The target is the protein component of bacterial ribonuclease P, the enzyme that trims the 5′ ends of precursor tRNAs. Its site is a stretch of beta sheet flanked by helices and loops, with a hydrophobic floor and a rim rich in arginine.

Target sequence: MRFRPEQHLRRQDEIRVVRTEGRRFDARSFTAWWRPIPADPVTPRSLPRACVIASTAAVGNAVHRNRAKRRLRELFRAHQKQLPAQCDYLLIARAAMTQRPFPELEKNFLAACTQISAAVAKLPHG

The starting design, a three-helix minibinder of 71 residues: QELSLPPNIEDAVLIYLSDPKSPEAKQDVLDVLKEYYRRNGESGESESFYEREFERAVRIVKAIEKLEAQQ

The two are predicted to dock like this:
Amino acid sequence: MRFRPEQHLRRQDEIRVVRTEGRRFDARSFTAWWRPIPADPVTPRSLPRACVIASTAAVGNAVHRNRAKRRLRELFRAHQKQLPAQCDYLLIARAAMTQRPFPELEKNFLAACTQISAAVAKLPHG
Amino acid sequence: QELSLPPNIEDAVLIYLSDPKSPEAKQDVLDVLKEYYRRNGESGESESFYEREFERAVRIVKAIEKLEAQQ
Repeated sequence: MRFRPEQHLRRQDEIRVVRTEGRRFDARSFTAWWRPIPADPVTPRSLPRACVIASTAAVGNAVHRNRAKRRLRELFRAHQKQLPAQCDYLLIARAAMTQRPFPELEKNFLAACTQISAAVAKLPHG
Repeated sequence: QELSLPPNIEDAVLIYLSDPKSPEAKQDVLDVLKEYYRRNGESGESESFYEREFERAVRIVKAIEKLEAQQ
């Protein structure tokens, strides 16, 4: 399954809205901000949108920063159907994204999918 | 000695550090700092105060990331 261009949250004003209006989930190896988007019953979303952020400036190592970003994008690409499609996501990599085994990172990502889905199901109009 | 920031400040700084050329990302950090101080009874501070707090927040986030990388 692909992470398609129309799924990329690229506009800075849209990224800021997710951070300011969204909810935060600490997935340990990354932080997820998520924001429900009003449903369109005529044209509902089938796929979520995401922005993947990686900042490892403290390590000063571009390899670590690029690896973190790549691994988190791969997790989103592979598991996006387990995220509510009617949300925008801001995914912020932590240092663990470069340092921990990929199966551990995958476990963190799937736990986030479960917790976010449960929270969306509890929203007042859902 | 534990380093920490309010989570919304920490995340705003991380977004800024991922794209430091973005004036929107820097402004988001400044806005969240101003709101934090407003809620704690500090309003009307100078622009230079918030610029110093911005620089301090950036240093703290870099230190947090370094500690996490060592674990």

Every structure and change in binding described here was computed, and none was measured.

At the start, the binder's first helix laid Asp11, Leu14 and Ile15 across the target's sheet. Its second faced the target's Arg16 and Arg19, and its third reached the target's Ala57 and Arg94. Each candidate carried several substitutions in the binder and was compared with the incumbent, the best design up to that point.

The first candidate changed proline 7 to serine, asparagine 8 to glutamate and isoleucine 64 to methionine, and there was reason to expect weaker binding. Ser7 still rested against the target's Arg24, while the other two positions gave up only glancing contacts. The interface offered little explanation, though losing proline's rigidity may have mattered.

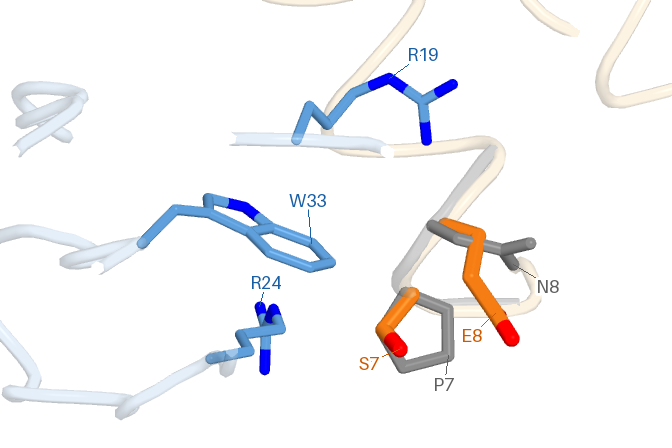
Proline 7 to serine and asparagine 8 to glutamate near the target's Arg19, Arg24 and Trp33, with old side chains gray, new ones orange and target residues blue. Only one of the repeated predictions is pictured each time, with dashes for its possible hydrogen bonds; the discussion ignores those that don't recur across predictions.

With proline 7 to serine, alanine 12 to glycine, lysine 62 to leucine and glutamate 68 to alanine, the binder was predicted to hold more loosely. Ala68 could not keep the salt bridge to the target's Arg94, and Leu62 shifted from the target's Ala58 to Ala57. Glycine also tends to destabilize helices, which may have offset the contacts gained elsewhere.

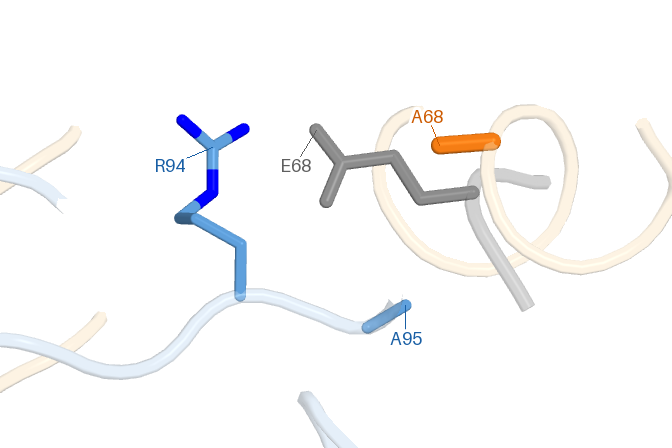
Glutamate 68 to alanine beside the target's Arg94 and Ala95.

After aspartate 11 to serine, aspartate 19 to leucine and alanine 69 to isoleucine, predicted binding fell sharply. The complex could not be modelled reliably. Asp11 had formed a salt bridge with the target's Arg24 and a hydrogen bond with its Trp33, a double role that short, neutral serine would struggle to fill.

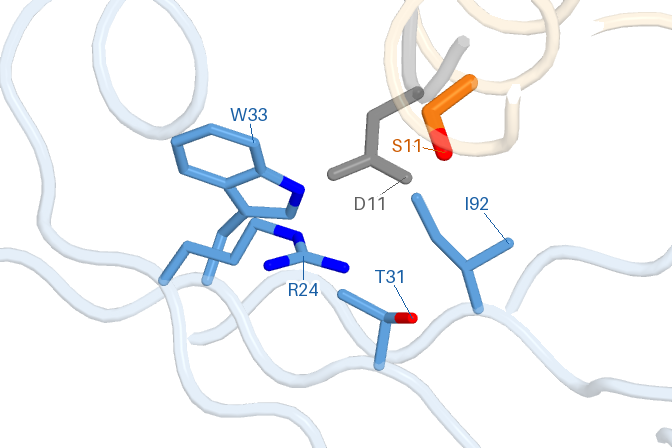
Aspartate 11 to serine among the target's Arg24, Thr31, Trp33 and Ile92.

Asparagine 8 to aspartate, glutamate 10 to tryptophan, lysine 66 to tryptophan and glutamine 70 to histidine were expected to make binding much weaker. Position 10 lost its salt bridge to the target's Arg94, and neither tryptophan found a real surface to lie against. Asp8 and His70 changed little at the interface, and no single cause stood out.

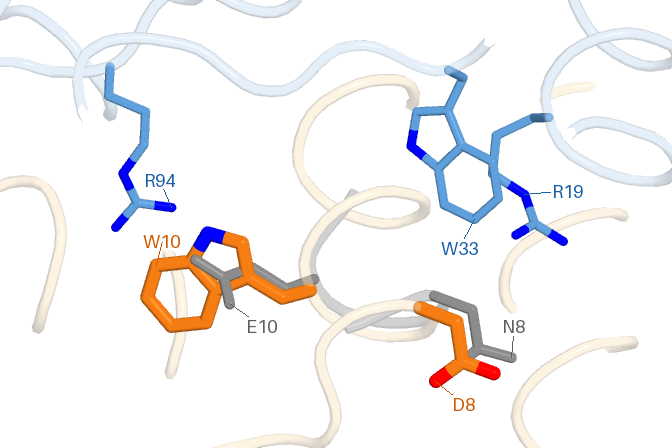
Asparagine 8 to aspartate and glutamate 10 to tryptophan, with the target's Arg19, Trp33 and Arg94.

A candidate with asparagine 8 to serine, aspartate 11 to serine, aspartate 28 to asparagine and glutamate 68 to glutamine was computed to bind far more loosely. Its placement was uncertain. The replaced acids had paired with the target's Arg24, Arg16, Arg19 and Arg94, so neutralizing them together probably removed much of the attraction.

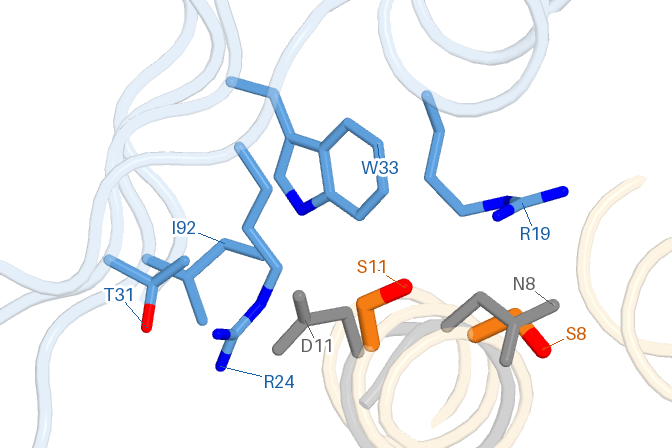
Aspartate 11 to serine and asparagine 8 to serine, laid onto the incumbent's pose near the target's Arg19, Arg24 and Trp33.

Following aspartate 11 to serine, serine 18 to alanine and glutamate 65 to aspartate, modelled binding dropped steeply. Again no dependable complex emerged. Ser18 had only brushed the target, and Glu65 had hydrogen-bonded to the backbone of the target's Ala57, but the recurring suspect was the loss of Asp11.

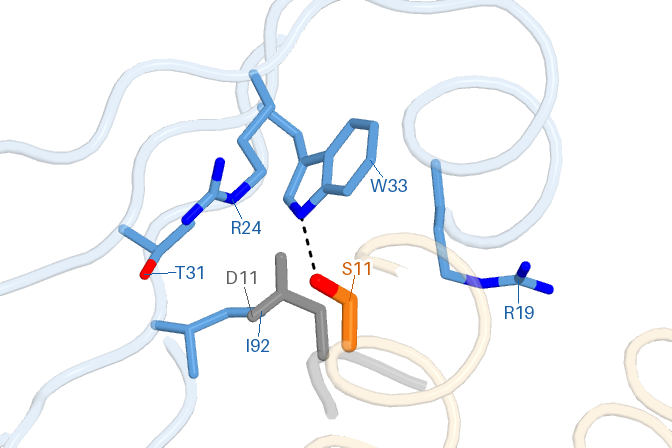
Aspartate 11 to serine, with the target's Arg19, Arg24, Trp33 and Ile92.

For aspartate 11 to phenylalanine, alanine 12 to tyrosine and glutamate 68 to aspartate, the expectation was much weaker binding. The binder had no trustworthy position on the target. Phenylalanine offered ample packing surface but neither charge nor hydrogen bonding, suggesting that bulk could not replace Asp11, although the neighboring tyrosine may also have crowded the site.

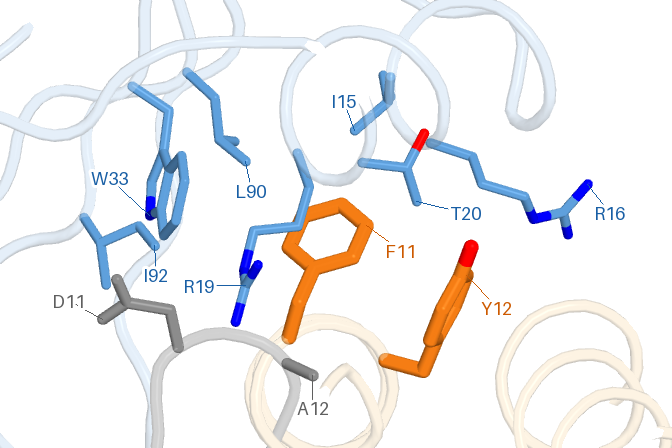
Aspartate 11 to phenylalanine and alanine 12 to tyrosine near the target's Arg19, Trp33 and Ile92.

Given glutamate 24 to phenylalanine, glutamine 27 to asparagine, lysine 66 to isoleucine and alanine 69 to proline, the binder was predicted to grip less tightly. Phe24 extended its contact from the target's Gln12 to Asp13. Pro69, however, lost the backbone hydrogen bond to the target's Gln99, perhaps because proline distorted the end of the helix.

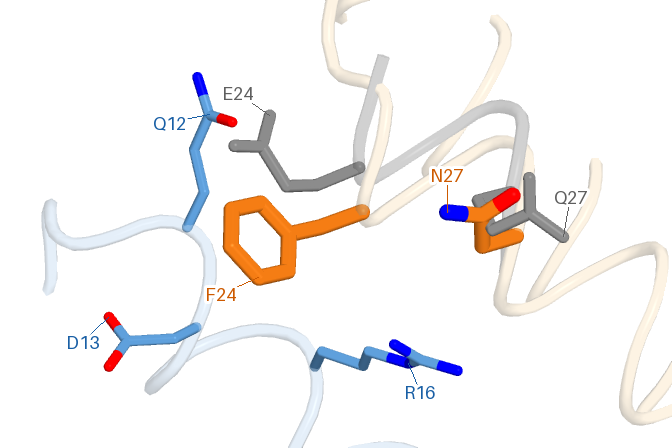
Glutamate 24 to phenylalanine and glutamine 27 to asparagine beside the target's Gln12, Asp13 and Arg16.

After serine 18 to aspartate, glutamine 27 to glutamate and glycine 44 to aspartate, predicted binding improved. Where serine had merely grazed the target, Asp18 formed salt bridges with its Arg65 and Lys69, hydrogen-bonded to its Ala54 backbone and nestled against its Ile53. Glu27 remained peripheral and Asp44 made no lasting contact, leaving Asp18 the likeliest cause. This candidate became the incumbent.

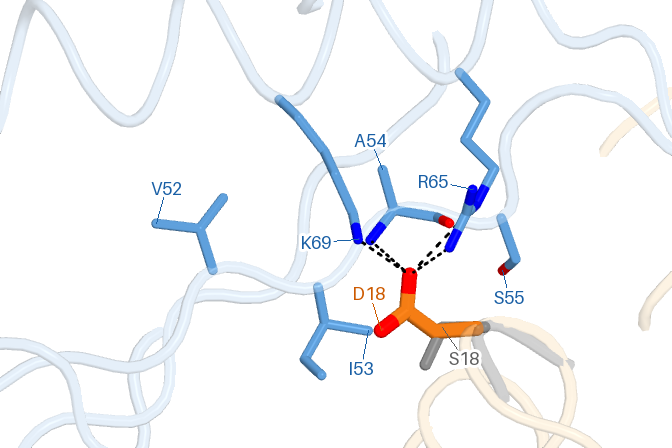
Serine 18 to aspartate among the target's Ile53, Ala54, Arg65 and Lys69.

There was reason to expect that glutamate 10 to histidine, glutamate 24 to isoleucine, glutamate 27 back to glutamine and glutamate 42 to methionine made binding stronger. Ile24 lay against the target's Gln12, Asp13 and Arg16, plausibly helped by having no negative charge beside Asp13. His10 gave up the salt bridge to the target's Arg94, which was apparently dispensable, and Gln27 and Met42 stayed clear of the target. This became the new incumbent, with Asp18 and Asp44 carried forward.

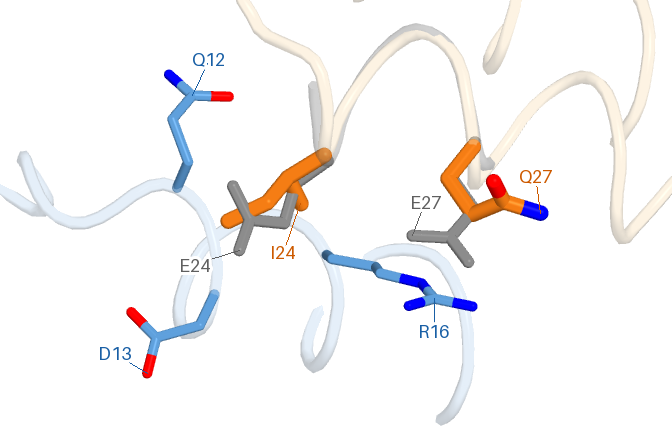
Glutamate 24 to isoleucine and glutamate 27 to glutamine facing the target's Gln12, Asp13 and Arg16.

With leucine 14 to histidine, isoleucine 15 to glutamate, aspartate 31 to isoleucine and valine 32 to aspartate, the binder was computed to hold far more loosely. No credible arrangement was found. Leu14 had covered the target's Ile92, and Ile15 its Ile53, Leu90 and Ile92, so polar replacements were probably costly to bury. Ile31 also removed the charge that had paired with the target's Arg16.

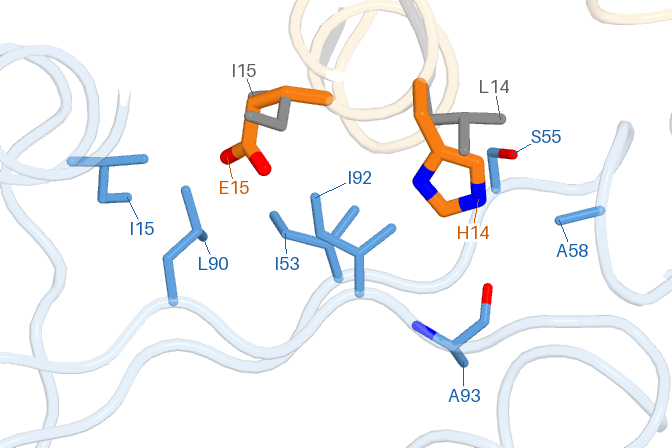
Isoleucine 15 to glutamate and leucine 14 to histidine, laid onto the incumbent's pose over the target's Ile53, Leu90 and Ile92.

Following aspartate 18 to glutamate, aspartate 28 to asparagine, valine 32 to lysine and glutamate 65 to leucine, modelled binding was greatly reduced. The docking was unreliable. Glutamate may have been too long for Asp18's niche, but Asn28 and Leu65 also removed acids paired with the target's Arg16, Arg19 and Arg94, and Lys32 put a positive charge near that same Arg19.

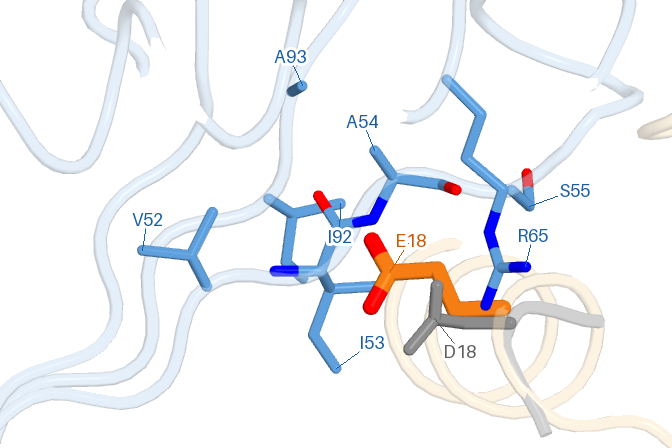
Aspartate 18 to glutamate, laid onto the incumbent's pose near the target's Ile53, Ala54, Ser55 and Arg65.

Valine 32 to threonine, lysine 34 to arginine and glutamate 68 to leucine were expected to leave binding about the same. Thr32 gained a hydrogen bond to the target's Arg19, while Leu68 lost the salt bridge to its Arg94. Either these balanced or neither mattered much, and the incumbent stayed.

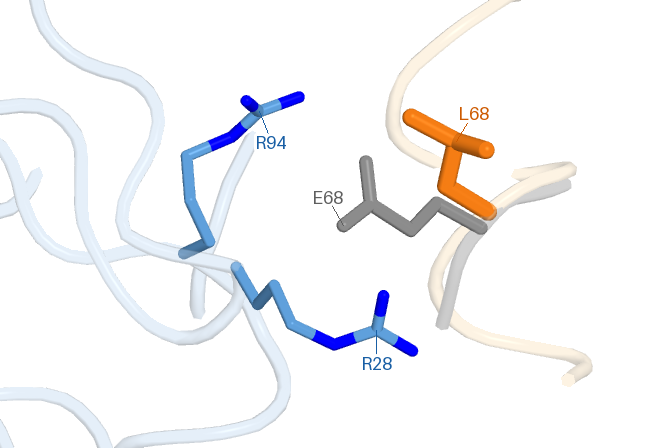
Glutamate 68 to leucine beside the target's Arg28 and Arg94.

A candidate with proline 7 to aspartate, alanine 12 to valine, leucine 17 to serine and aspartate 18 to tryptophan was predicted to bind far less tightly. Its position could not be pinned down. Tryptophan could not reproduce Asp18's salt bridges to the target's Arg65 and Lys69, and was probably too large for the space.

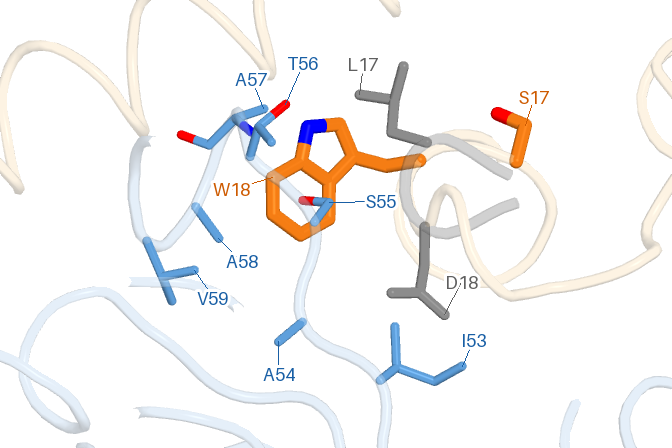
Aspartate 18 to tryptophan and leucine 17 to serine, laid onto the incumbent's pose along the target's Ile53 to Val59.

After asparagine 8 to aspartate, leucine 30 to isoleucine and lysine 62 to glutamate, predicted binding was essentially unchanged. Asp8 and Glu62 only skimmed the target, as their predecessors had, and Ile30 stayed off it. Extra negative charge seemed to earn nothing without a close partner, and the incumbent remained.

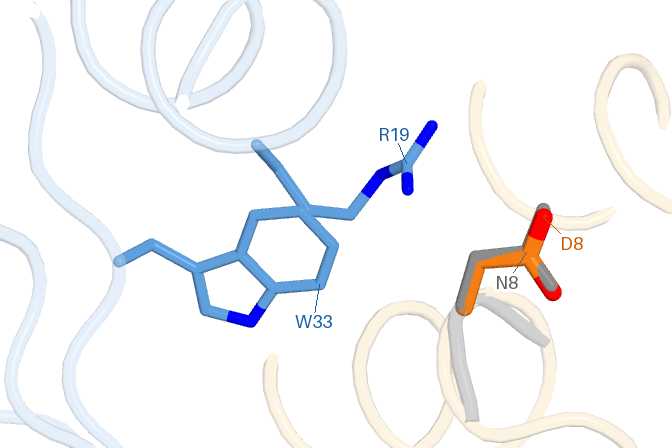
Asparagine 8 to aspartate near the target's Arg19 and Trp33.

For leucine 17 to alanine, serine 22 to proline, lysine 62 to tyrosine and alanine 69 to arginine, the expectation was much weaker binding. Arg69 spread over the target's Ala58, Val59 and Ala95, and Tyr62 met its Ala57. Meanwhile the binder's Asp18 lost its hydrogen bonds to the target's Ala54 and Arg65, and Ile24 slipped off the target's Gln12. Gains at the edge apparently could not repay a disturbed center.

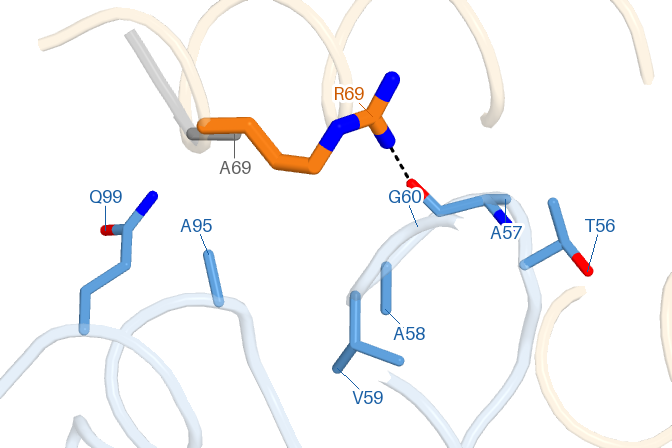
Alanine 69 to arginine beside the target's Ala57, Ala58, Val59, Ala95 and Gln99.

With leucine 17 to alanine, serine 22 to aspartate, isoleucine 24 to alanine and aspartate 28 to glutamate, the binder was computed to hold much more loosely. Ala24 no longer reached the target. Asp22 kept its hydrogen bond and Glu28 its salt bridges, but the binder's Asp31 parted from the target's Arg16, and its Ile15 from the target's Leu90. Shrinking Leu17 may also have loosened the first helix's seating.

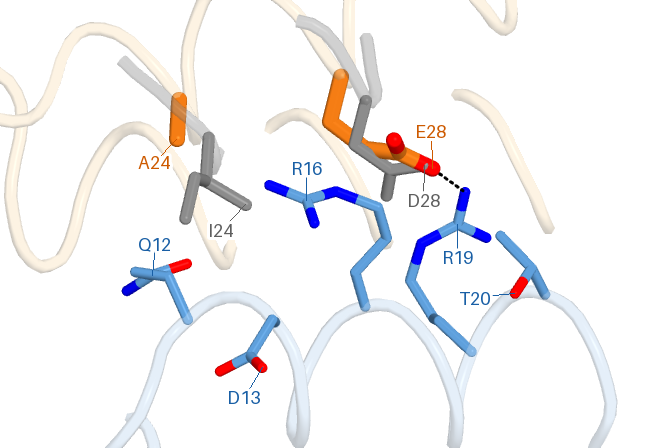
Aspartate 28 to glutamate and isoleucine 24 to alanine facing the target's Gln12, Asp13, Arg16 and Arg19.

Following histidine 10 to tyrosine, leucine 14 to histidine, aspartate 19 to glutamine and isoleucine 24 to arginine, modelled binding fell sharply. His14 left the target's Ile92 to hydrogen-bond with its Ser55, and Arg24 brought a like charge close to the target's Arg16. The binder's Glu65 and Glu68 both lost the target's Arg94, suggesting a wider shift.

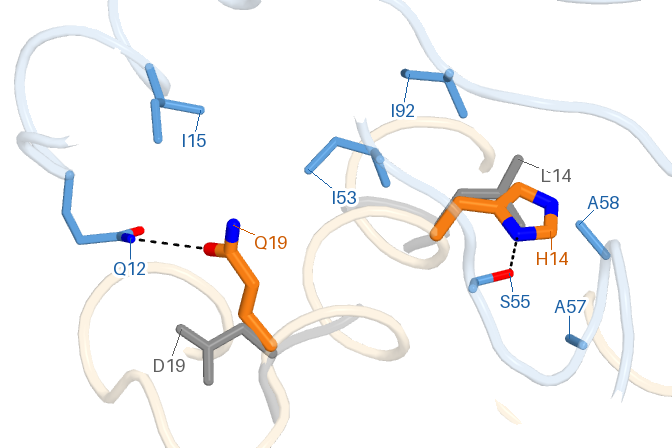
Leucine 14 to histidine and aspartate 19 to glutamine, with the target's Gln12, Ile53, Ser55 and Ile92.

The best design overall was therefore the tenth candidate, which differed from the start by His10, Asp18, Ile24, Met42 and Asp44. It was predicted to bind far better than the starting design, with a confidently modelled interface.

Final sequence: QELSLPPNIHDAVLIYLDDPKSPIAKQDVLDVLKEYYRRNGMSDESESFYEREFERAVRIVKAIEKLEAQQ

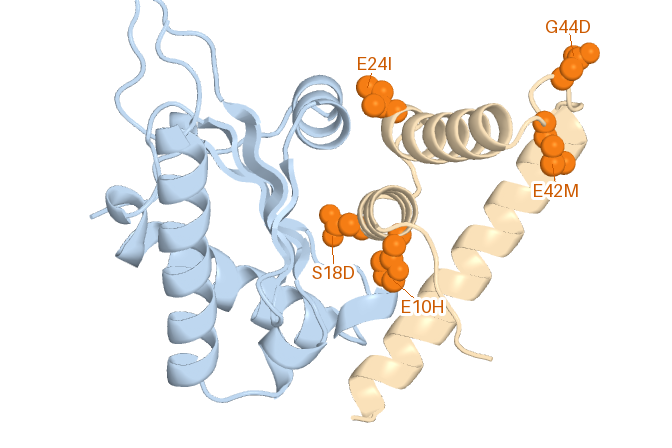
The whole final complex, with the target pale blue, the binder pale orange and the side chains that differ from the start as orange spheres.

The predictions favored a hydrophobic center surrounded by precisely placed acids, though no substitution was tested alone. On the binder, that meant aliphatic Leu14 and Ile15 over the target's Ile53, Leu90 and Ile92, and a medium-sized nonpolar side chain like Ile24 against the target's Gln12, Asp13 and Arg16. Short acids suited the basic rim: Asp11 for the target's Arg24 and Trp33, Asp18 for its Arg65 and Lys69, and Asp28 and Asp31 for its Arg16, with Asp28 also reaching Arg19. The binder's Glu65 paired with the target's Arg94, while the acids at binder positions 10 and 68 looked expendable.

The predictions disfavored candidates that put polar residues over the hydrophobic floor, replaced the binder's Asp11, Asp18 or Asp28, shrank its Leu17, or set a positive charge beside the target's arginines. They gave no sign that extra bulk or unpaired charge at the edges could make up for those losses.